An arginine on one helix of the target, a DUF1844 domain-containing protein, sits where the heavy chain (HC) and light chain (LC) of an antibody Fv both reach it. Several aspartates and a phenylalanine follow it along the helix, and a leucine-rich patch lies nearby. All structures and changes in binding described here are predicted, and none is measured.

Target sequence: MGEPEQERTDESSAGPFSALVLMLGTTALVHLGAAPDPGSGETKVNLGQAKQVIDLLEVLQVKTAGNLTAAESRMLDDLLFDLRMRYLEAGKRA

Starting Fv: VH: EVQLVQSGAEVKKPGESLKISCKGSGYTFTYVYIGWVRQMPGKGLEWMGDINFYRLNAYYSEKFKVQVTISADKSISTAYLQWSSLKASDTAMYYCARNAGGSASIFAYWGQGTLVTVSS VL: DIVMTQTPLSLSVTPGQPASISCRSSQSVDLLGFGTYLHWYLQKPGQSPQLLIYEASNRFEGVPDRFSGSGSGTDFTLKISRVEAEDVGVYYCMQGLQSPYTFGQGTKVEIK

Predicted starting complex, target first:
Amino acid sequence: MGEPEQERTDESSAGPFSALVLMLGTTALVHLGAAPDPGSGETKVNLGQAKQVIDLLEVLQVKTAGNLTAAESRMLDDLLFDLRMRYLEAGKRA
Amino acid sequence: EVQLVQSGAEVKKPGESLKISCKGSGYTFTYVYIGWVRQMPGKGLEWMGDINFYRLNAYYSEKFKVQVTISADKSISTAYLQWSSLKASDTAMYYCARNAGGSASIFAYWGQGTLVTVSS
Amino acid sequence: DIVMTQTPLSLSVTPGQPASISCRSSQSVDLLGFGTYLHWYLQKPGQSPQLLIYEASNRFEGVPDRFSGSGSGTDFTLKISRVEAEDVGVYYCMQGLQSPYTFGQGTKVEIK
């Protein structure tokens, strides 16, 4: 890569993969009641939908194993970790 | 209460190997990260890497990636930092730290530190 | 790497007076929907670091309310409303958004 630190990988700039991960991650947050639904404006917990999106991210993690930059792999792992913890906490309140 | 107890101080010669440990207690083991932070004499803090106990995924600062291995043994709640060949420039205090909550980067609990001295 | 820059690097404070430490990141440490990945630590003389503030503004349990954090994006501030003798040490900001996690250079706070 052309920038001084050339593994232009995860230099904070969102590549398409990171954008996909974040889009799915924020969708899961909506279903966990951590953000309002962009369509309705409501904040509601839907654990079934949250689990489905988390499962999609897990599938993505498996299918991309060995093909991610270190930063991409780290972002995905950290977001899944955060979402799983939020899911467990939301389940205690349900 | 959450406690992290590190292995004792080490005095080594260049070229020797070393494995230091960080044993956790007082928490549910499953969803934690343990990070390693170096502090060279008179200097600030440097994140070296961490390990996720849930999946045993280790992540490294590129600066340290070739020089150290981070590992863990879930059965005894212990993380490890290991050198295959120490250099004098590895002389430093090494801390382990555990995250709080769902964020891997909130280092809420710290070990007492392990002083590693490497000299001829 | 995200560079964290603290100012001042050293601060001498009369007991009971306020102190303020600035931390600037070379790029935003916010992640949409997930939070702000900026944390503050204190390392007292001869001790391990201890967490003071996480995610810019949240006091960790047991941290006195004279400590407060603020900021977003790239500009962050730690304030001590009334400095006490036990507050001496080196204060570090840290970003936890992007690997490698990085600390500021530290701000040494002393009582004069």

Numbering is sequential along each chain; binder residues carry HC or LC, and unprefixed residues belong to the target. Initially, HC Asp50 forms a salt bridge with Arg74, and LC Tyr101 hydrogen-bonds to Arg74 and Asp78. HC Tyr33 also bonds to Asp78, HC Asn57 and HC Tyr59 bond to Asp77, and LC Phe34 lies among the leucines. Each trial is compared with the parent, the best design up to that point.

Trial 1 puts lysine in place of HC Asn57 and alanine in place of LC Tyr101, and the predicted affinity hardly moves. The lysine gives up the hydrogen bond to Asp77, and the alanine loses the tyrosine's bonds to Arg74 and Asp78. LC Ser99 comes to rest against Arg74, but the contacts do not fully explain why these losses cost so little. The starting design remains the parent.

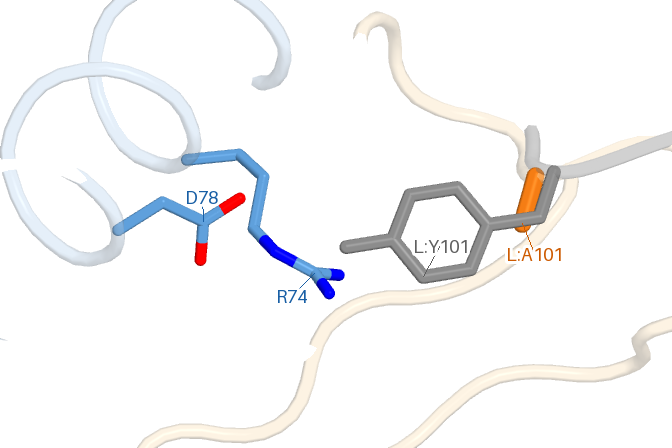
Alanine in place of LC Tyr101 is shown near Arg74 and Asp78, with the old side chain gray, the new one orange and the target's residues blue. Throughout, dashed lines are the polar contacts of just the one model drawn; the text goes by what most predictions agree on, which may be fewer bonds.

If arginine in place of HC Tyr31, phenylalanine in place of LC Gly33 and isoleucine in place of LC Ser99 are introduced (trial 2), the target is predicted to find the Fv a tighter partner. The phenylalanine covers Thr26, Ala35 and Pro36, whereas glycine only grazes Leu29, and the isoleucine lies along Arg74. This added nonpolar contact plausibly outweighs trading the tyrosine's packing against Phe81 and Met85 for a positive charge near Arg84. All three mutations are carried forward.

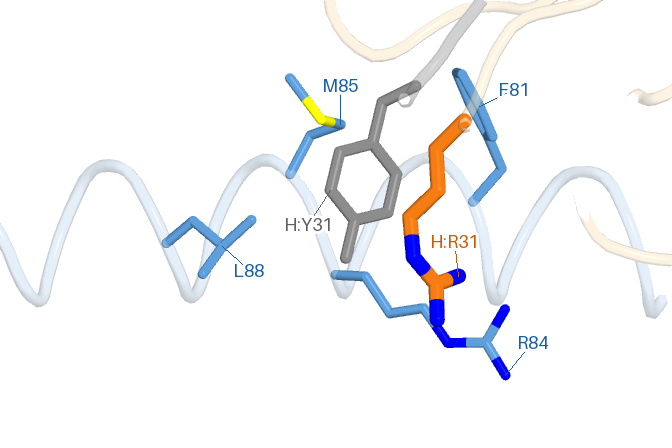
Arginine in place of HC Tyr31 is shown with Phe81, Arg84 and Met85.

In trial 3, glutamine in place of HC Asp50, alanine in place of HC Gly102 and tyrosine in place of LC Asp30 are expected to weaken binding greatly. The variant cannot be placed reliably on the target. In the parent, HC Gly102 makes only glancing contacts and LC Asp30 no lasting ones, so loss of the HC Asp50 salt bridge to Arg74 is a likely cause, though not an isolated one.

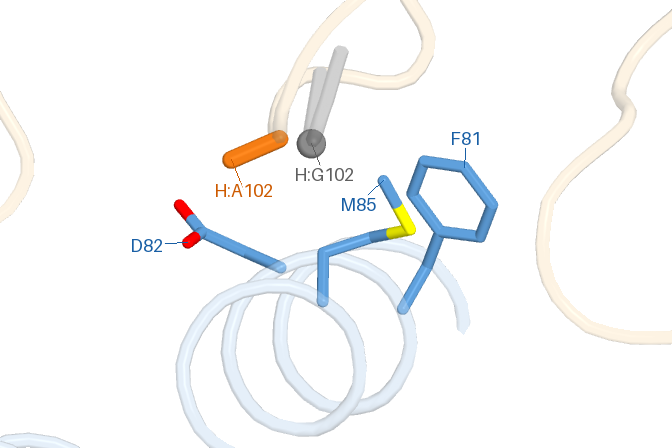
Alanine in place of HC Gly102 is shown with Phe81, Asp82 and Met85.

According to the prediction for trial 4, arginine in place of HC Ser103 and leucine in place of HC Ile106 make the Fv better at holding the target. The serine merely brushes Phe81, while the longer arginine forms a salt bridge with Asp82, apparently worth its proximity to Arg86. Neither side chain at HC position 106 steadily contacts the target. Elsewhere, LC Ile99 gains packing against Ala70 and Ala71. Both mutations join the parent.

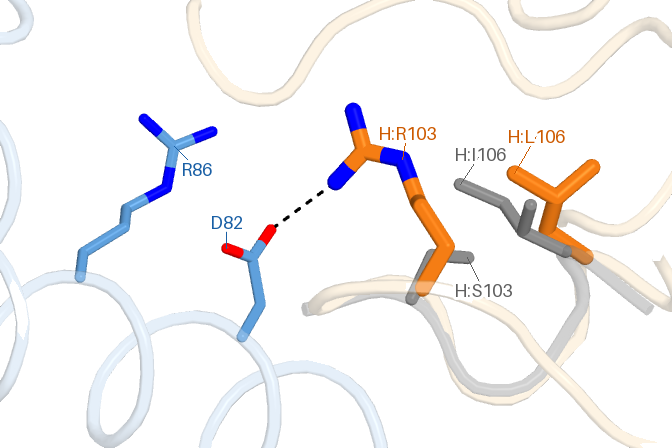
Arginine in place of HC Ser103 and leucine in place of HC Ile106 are shown with Asp82 and Arg86.

With tryptophan in place of HC Asp50, lysine in place of HC Tyr54 and tyrosine in place of LC Phe33 (trial 5), the computed affinity moves sharply downward. No dependable model of the complex emerges. The mutations remove both the charge that pairs with Arg74 and a ring that rests on Phe81, and either loss could contribute. The effect of the added hydroxyl at LC position 33 cannot be separated.

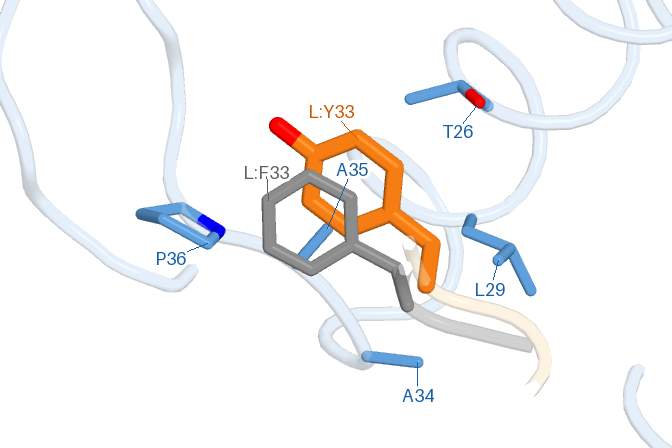
Tyrosine in place of LC Phe33 is overlaid on the parent's pose beside Thr26, Ala35 and Pro36.

Trial 6 introduces isoleucine in place of HC Ser105, leucine in place of LC Phe34 and tryptophan in place of LC Tyr101, giving a much looser predicted partner. The phenylalanine spans Gly25, Leu29, Leu79, Asp82 and Leu83, but leucine retains only Leu29. Tryptophan stays against Arg74 without the tyrosine's hydrogen bonds, the isoleucine finds no lasting contact, and the HC Arg103 salt bridge disappears. Poorer filling of the leucine patch and lost polar pairing probably both matter.

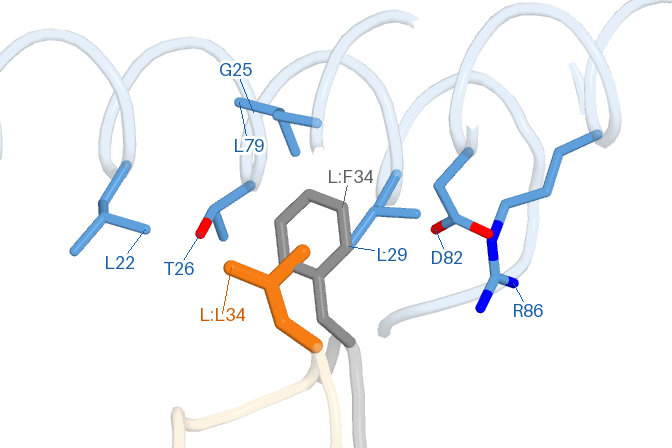
Leucine in place of LC Phe34 is shown with Gly25, Leu29, Leu79 and Asp82.

The expectation for trial 7 is that serine in place of both HC Tyr33 and HC Asp50 weakens binding severely. In the parent, the tyrosine lies against Arg74 and Phe81 and bonds to Asp77, while the aspartate pairs with Arg74. The variant's binding geometry is uncertain, but short, neutral serines presumably supply neither the reach nor the charge.

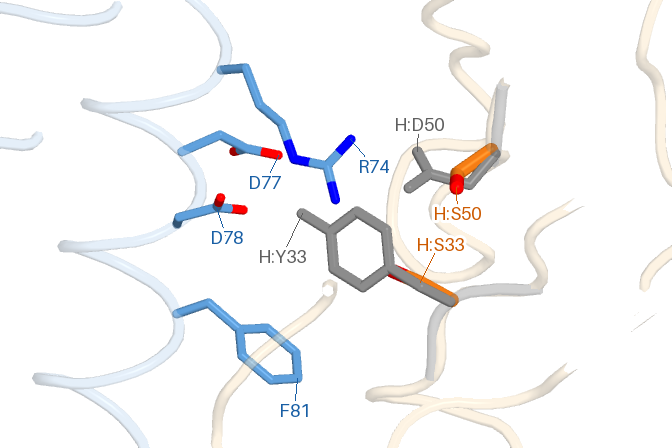
Serines in place of HC Tyr33 and HC Asp50 are overlaid on the parent's pose beside Arg74, Asp77, Asp78 and Phe81.

In trial 8, glutamate in place of HC Gly101 makes the modelled Fv better at holding the target. Like the glycine, the glutamate only skims Met85, so its own contacts do not explain the gain. The effect may be indirect: HC Arg31 now packs against Arg84 and HC Ala104 against Asp78, although HC Asn52 and HC Tyr59 lose hydrogen bonds to Asp77. The mutation is carried forward.

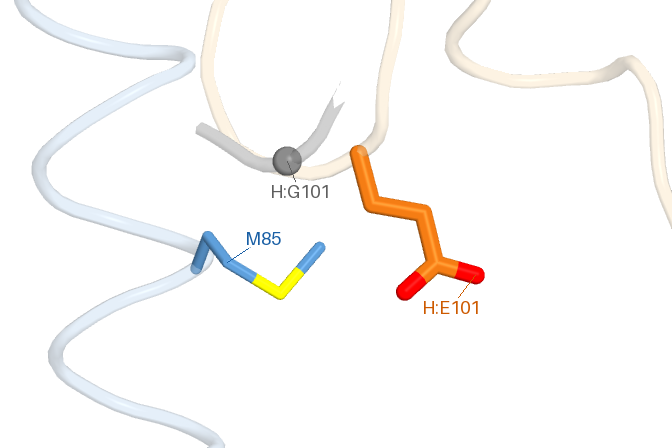
Glutamate in place of HC Gly101 is shown with Met85.

With asparagine in place of HC Arg55 and glycine in place of HC Glu101 (trial 9), the predicted affinity falls. The arginine's light touch on Gln61 gives way to a hydrogen bond from asparagine to Asp77, and HC Tyr59 bonds to Asp77 again. However, the packing gained in trial 8 is lost, as is a backbone hydrogen bond from LC Phe34 to Arg86. Extra bonds to Asp77 seem not to compensate.

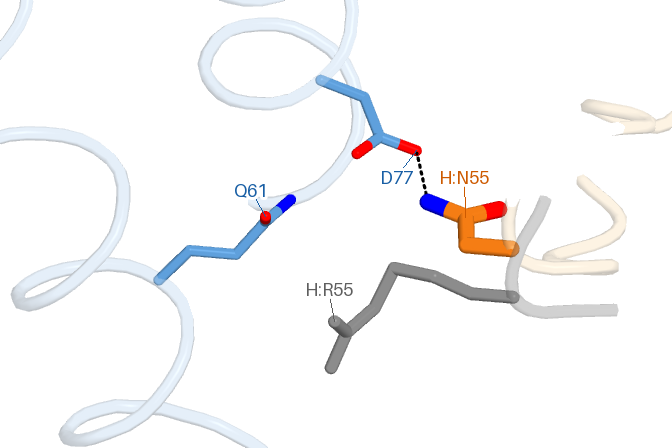
Asparagine in place of HC Arg55 is shown with Gln61 and Asp77.

If the Fv receives glutamine in place of HC Tyr33, leucine in place of HC Gly102 and tyrosine in place of LC Phe34 (trial 10), the target is expected to find it a looser partner. Glutamine loses the ring's packing against Arg74 and the bond to Asp77, while leucine gains contact with Met85. The new tyrosine hydrogen-bonds to Thr26 and the Leu22 backbone but gives up Leu83 and Arg86. The losses appear to dominate, although no single mutation can be blamed.

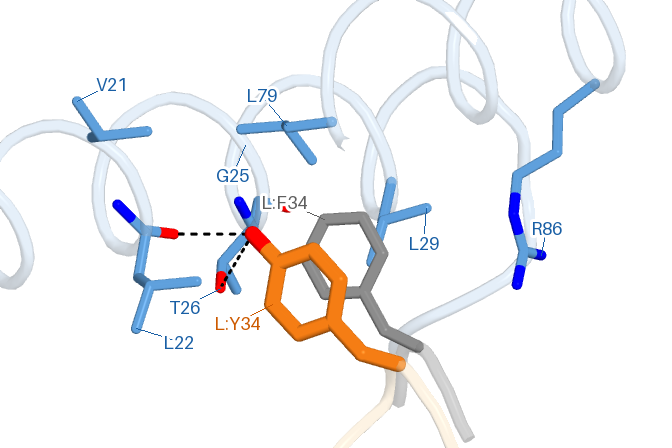
Tyrosine in place of LC Phe34 is shown with Leu22, Gly25, Thr26, Leu29 and Leu79.

In trial 11, leucine in place of HC Arg31 and glutamate in place of HC Ala104 are predicted to weaken binding greatly. Leucine keeps Phe81 but leaves Arg84. Glutamate touches Asp78 and Phe81 as the alanine does, but brings a carboxylate next to that of Asp78. Repulsion there may explain why the Fv shifts on the target and LC Phe34 loses Leu83.

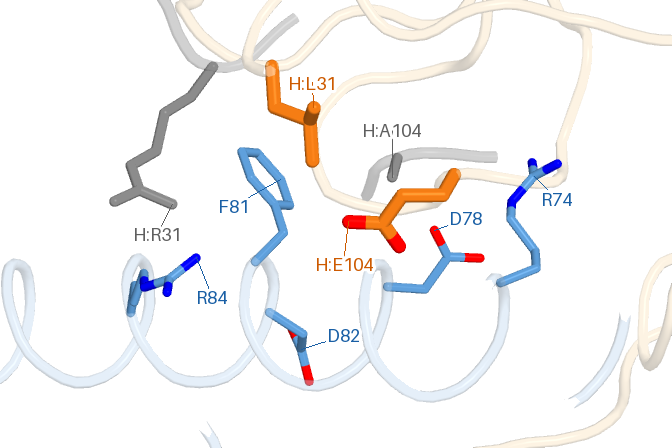
Glutamate in place of HC Ala104 and leucine in place of HC Arg31 are shown with Asp78, Phe81 and Arg84.

According to the prediction for trial 12, alanine in place of HC Val32, tyrosine in place of HC Ala100 and leucine in place of LC Val29 make the Fv worse at holding the target. Both HC positions lose a faint contact with Phe81, and none of the new side chains steadily meets the target. LC Phe33 also leaves Thr26, though other contacts form. The contacts offer no clear explanation; altered support of the loops is one possibility.

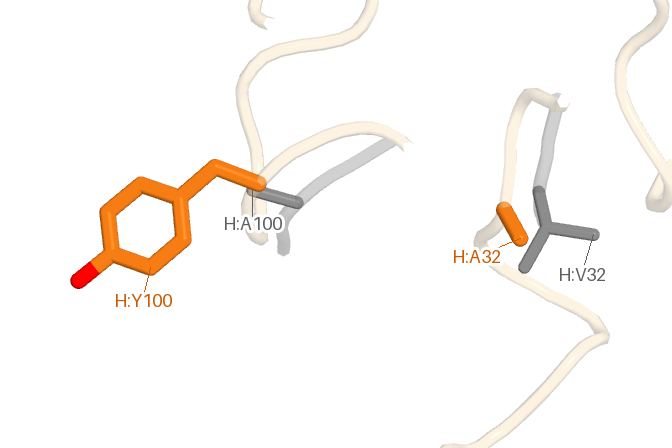
Alanine in place of HC Val32 and tyrosine in place of HC Ala100 are shown, with no target residue near enough to draw.

With arginine in place of HC Tyr33 and serine in place of HC Ala104 (trial 13), the computed affinity drops steeply. Many new contacts look attractive: the arginine forms salt bridges with Asp77 and Asp78, and the serine adds hydrogen bonds to Asp78 and, through its backbone, Asp82. Yet a positive charge now replaces a neutral ring against Arg74. That repulsion, or the cost of stripping water from polar groups, may exceed the gains.

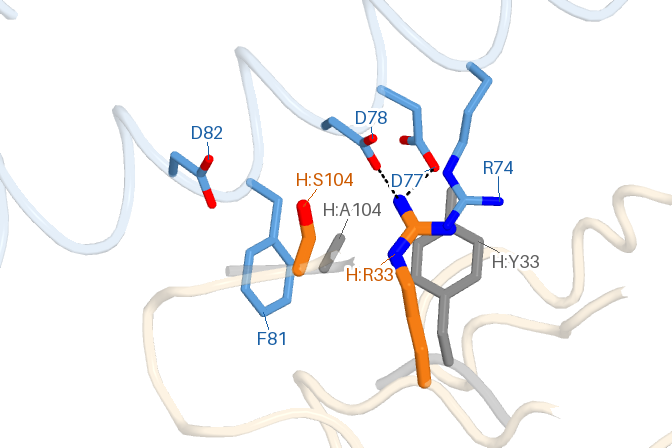
Serine in place of HC Ala104 and arginine in place of HC Tyr33 are shown with Arg74, Asp77, Asp78 and Asp82.

Trial 14 combines alanine in place of HC Val32 with glycine in place of HC Glu101 and yields a looser predicted partner. Direct contacts change little, with alanine withdrawing from Phe81 and glycine grazing it. As in trial 9, removing the glutamate coincides with lost packing of HC Arg31 on Arg84 and HC Ala104 on Asp78, which supports an indirect role for it.

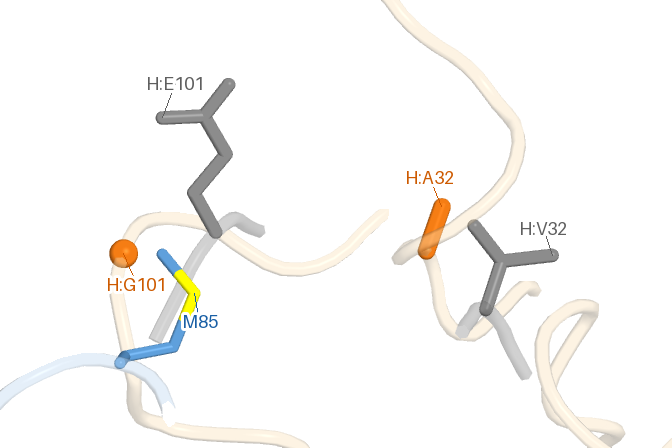
Glycine in place of HC Glu101 and alanine in place of HC Val32 are shown with Met85.

The expectation for trial 15 is that serine in place of LC Ile99 and proline in place of LC Tyr101 weaken binding. Serine keeps Arg74 but loses Ala70 and Ala71, and proline cannot reproduce the hydrogen bonds to Arg74 and Asp78. Because trial 1 tolerates removal of the tyrosine, the lost isoleucine packing or proline's backbone constraint may be responsible, although the parents differ.

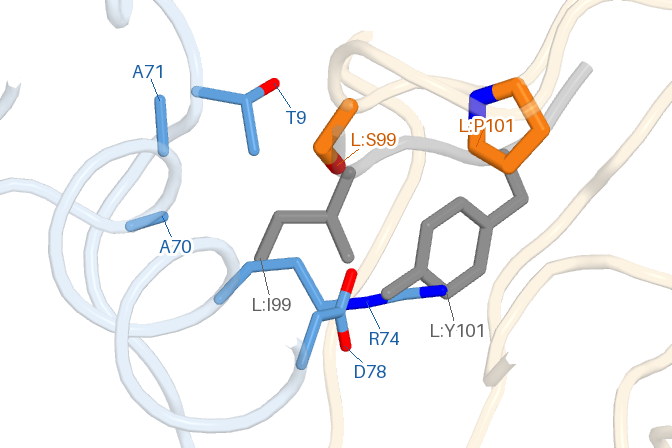
Serine in place of LC Ile99 and proline in place of LC Tyr101 are shown with Ala70, Ala71, Arg74 and Asp78.

In trial 16, phenylalanine in place of HC Arg103, asparagine in place of LC Phe34 and tyrosine in place of LC Ile99 make the modelled Fv far worse at holding the target. Its placement is too uncertain to assign contacts. Plausible causes are loss of the Asp82 salt bridge, a small polar amide facing the leucine patch, and a bulkier residue beside Ala70 and Ala71.

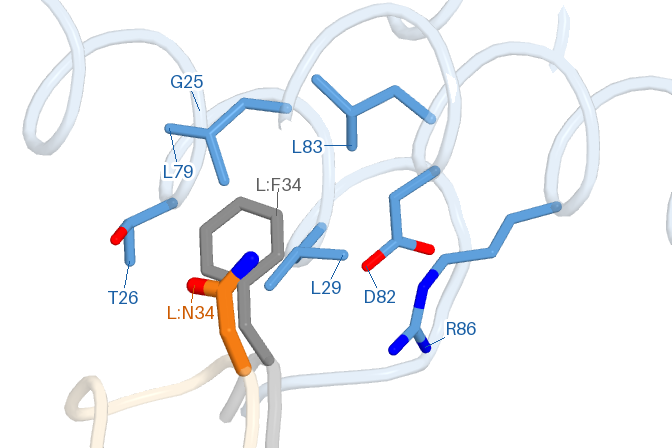
Asparagine in place of LC Phe34 is overlaid on the parent's pose beside Gly25, Leu29, Leu79 and Leu83.

With tryptophan in place of LC Phe34 and phenylalanine in place of LC Tyr37 (trial 17), the predicted affinity moves downward. Tryptophan covers the same hydrophobic residues and adds a hydrogen bond to Thr26, but the backbone bond to Arg86 is absent. LC position 37 loses its slight contacts with Leu79 and Asp82. The larger ring or the missing hydroxyl could be responsible, and the contacts do not settle which.

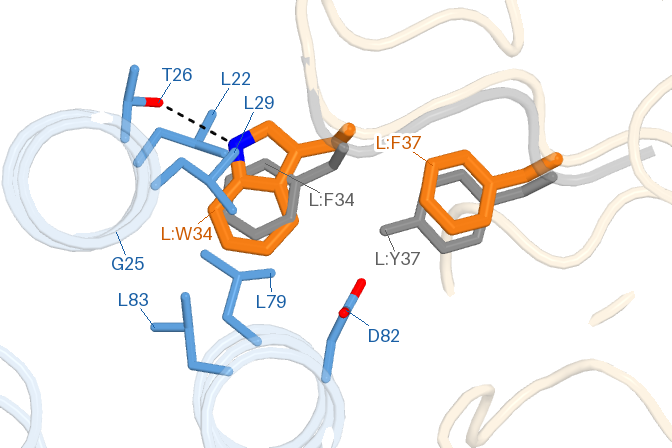
Tryptophan in place of LC Phe34 and phenylalanine in place of LC Tyr37 are shown with Thr26, Leu29, Leu79 and Asp82.

The best design overall is that of trial 8, which also carries the mutations of trials 2 and 4. It is predicted to bind far better than the starting Fv, with moderate confidence in the modelled interface.

Final Fv: VH: EVQLVQSGAEVKKPGESLKISCKGSGYTFTRVYIGWVRQMPGKGLEWMGDINFYRLNAYYSEKFKVQVTISADKSISTAYLQWSSLKASDTAMYYCARNAEGRASLFAYWGQGTLVTVSS VL: DIVMTQTPLSLSVTPGQPASISCRSSQSVDLLFFGTYLHWYLQKPGQSPQLLIYEASNRFEGVPDRFSGSGSGTDFTLKISRVEAEDVGVYYCMQGLQIPYTFGQGTKVEIK

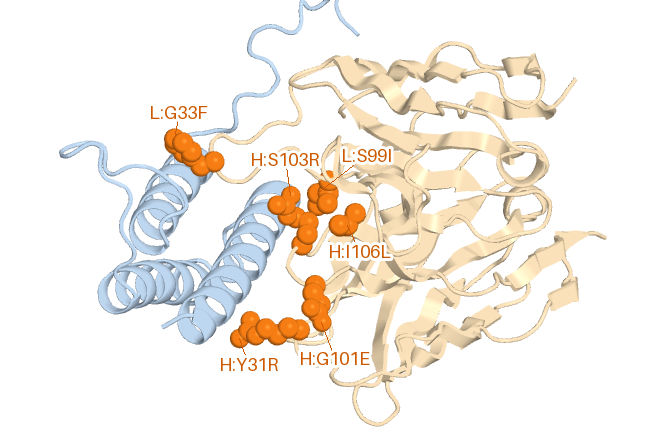
The final complex is shown with the target pale blue, the binder pale orange and the side chains that differ from the start as orange spheres.

The predictions favor a binder that surrounds Arg74 with a carboxylate at HC position 50, tyrosines at HC positions 33 and 59, and a branched nonpolar residue at LC position 99. LC Tyr101 bonds there too, but appears more dispensable. On the hydrophobic side, they favor phenylalanine at LC position 34 against Gly25, Leu29, Leu79 and Leu83, and another at LC position 33 over Ala35 and Pro36. In the third HC loop, they favor arginine at 103 for Asp82, a small nonpolar residue at 104, and glutamate at 101, the only mutation tested alone. They disfavor variants that remove the acidic partner of Arg74, put like charge beside Arg74 or Asp78, or make LC Phe34 smaller, larger or more polar. Additional hydrogen bonds, particularly to Asp77, are not by themselves a sign of better predicted binding.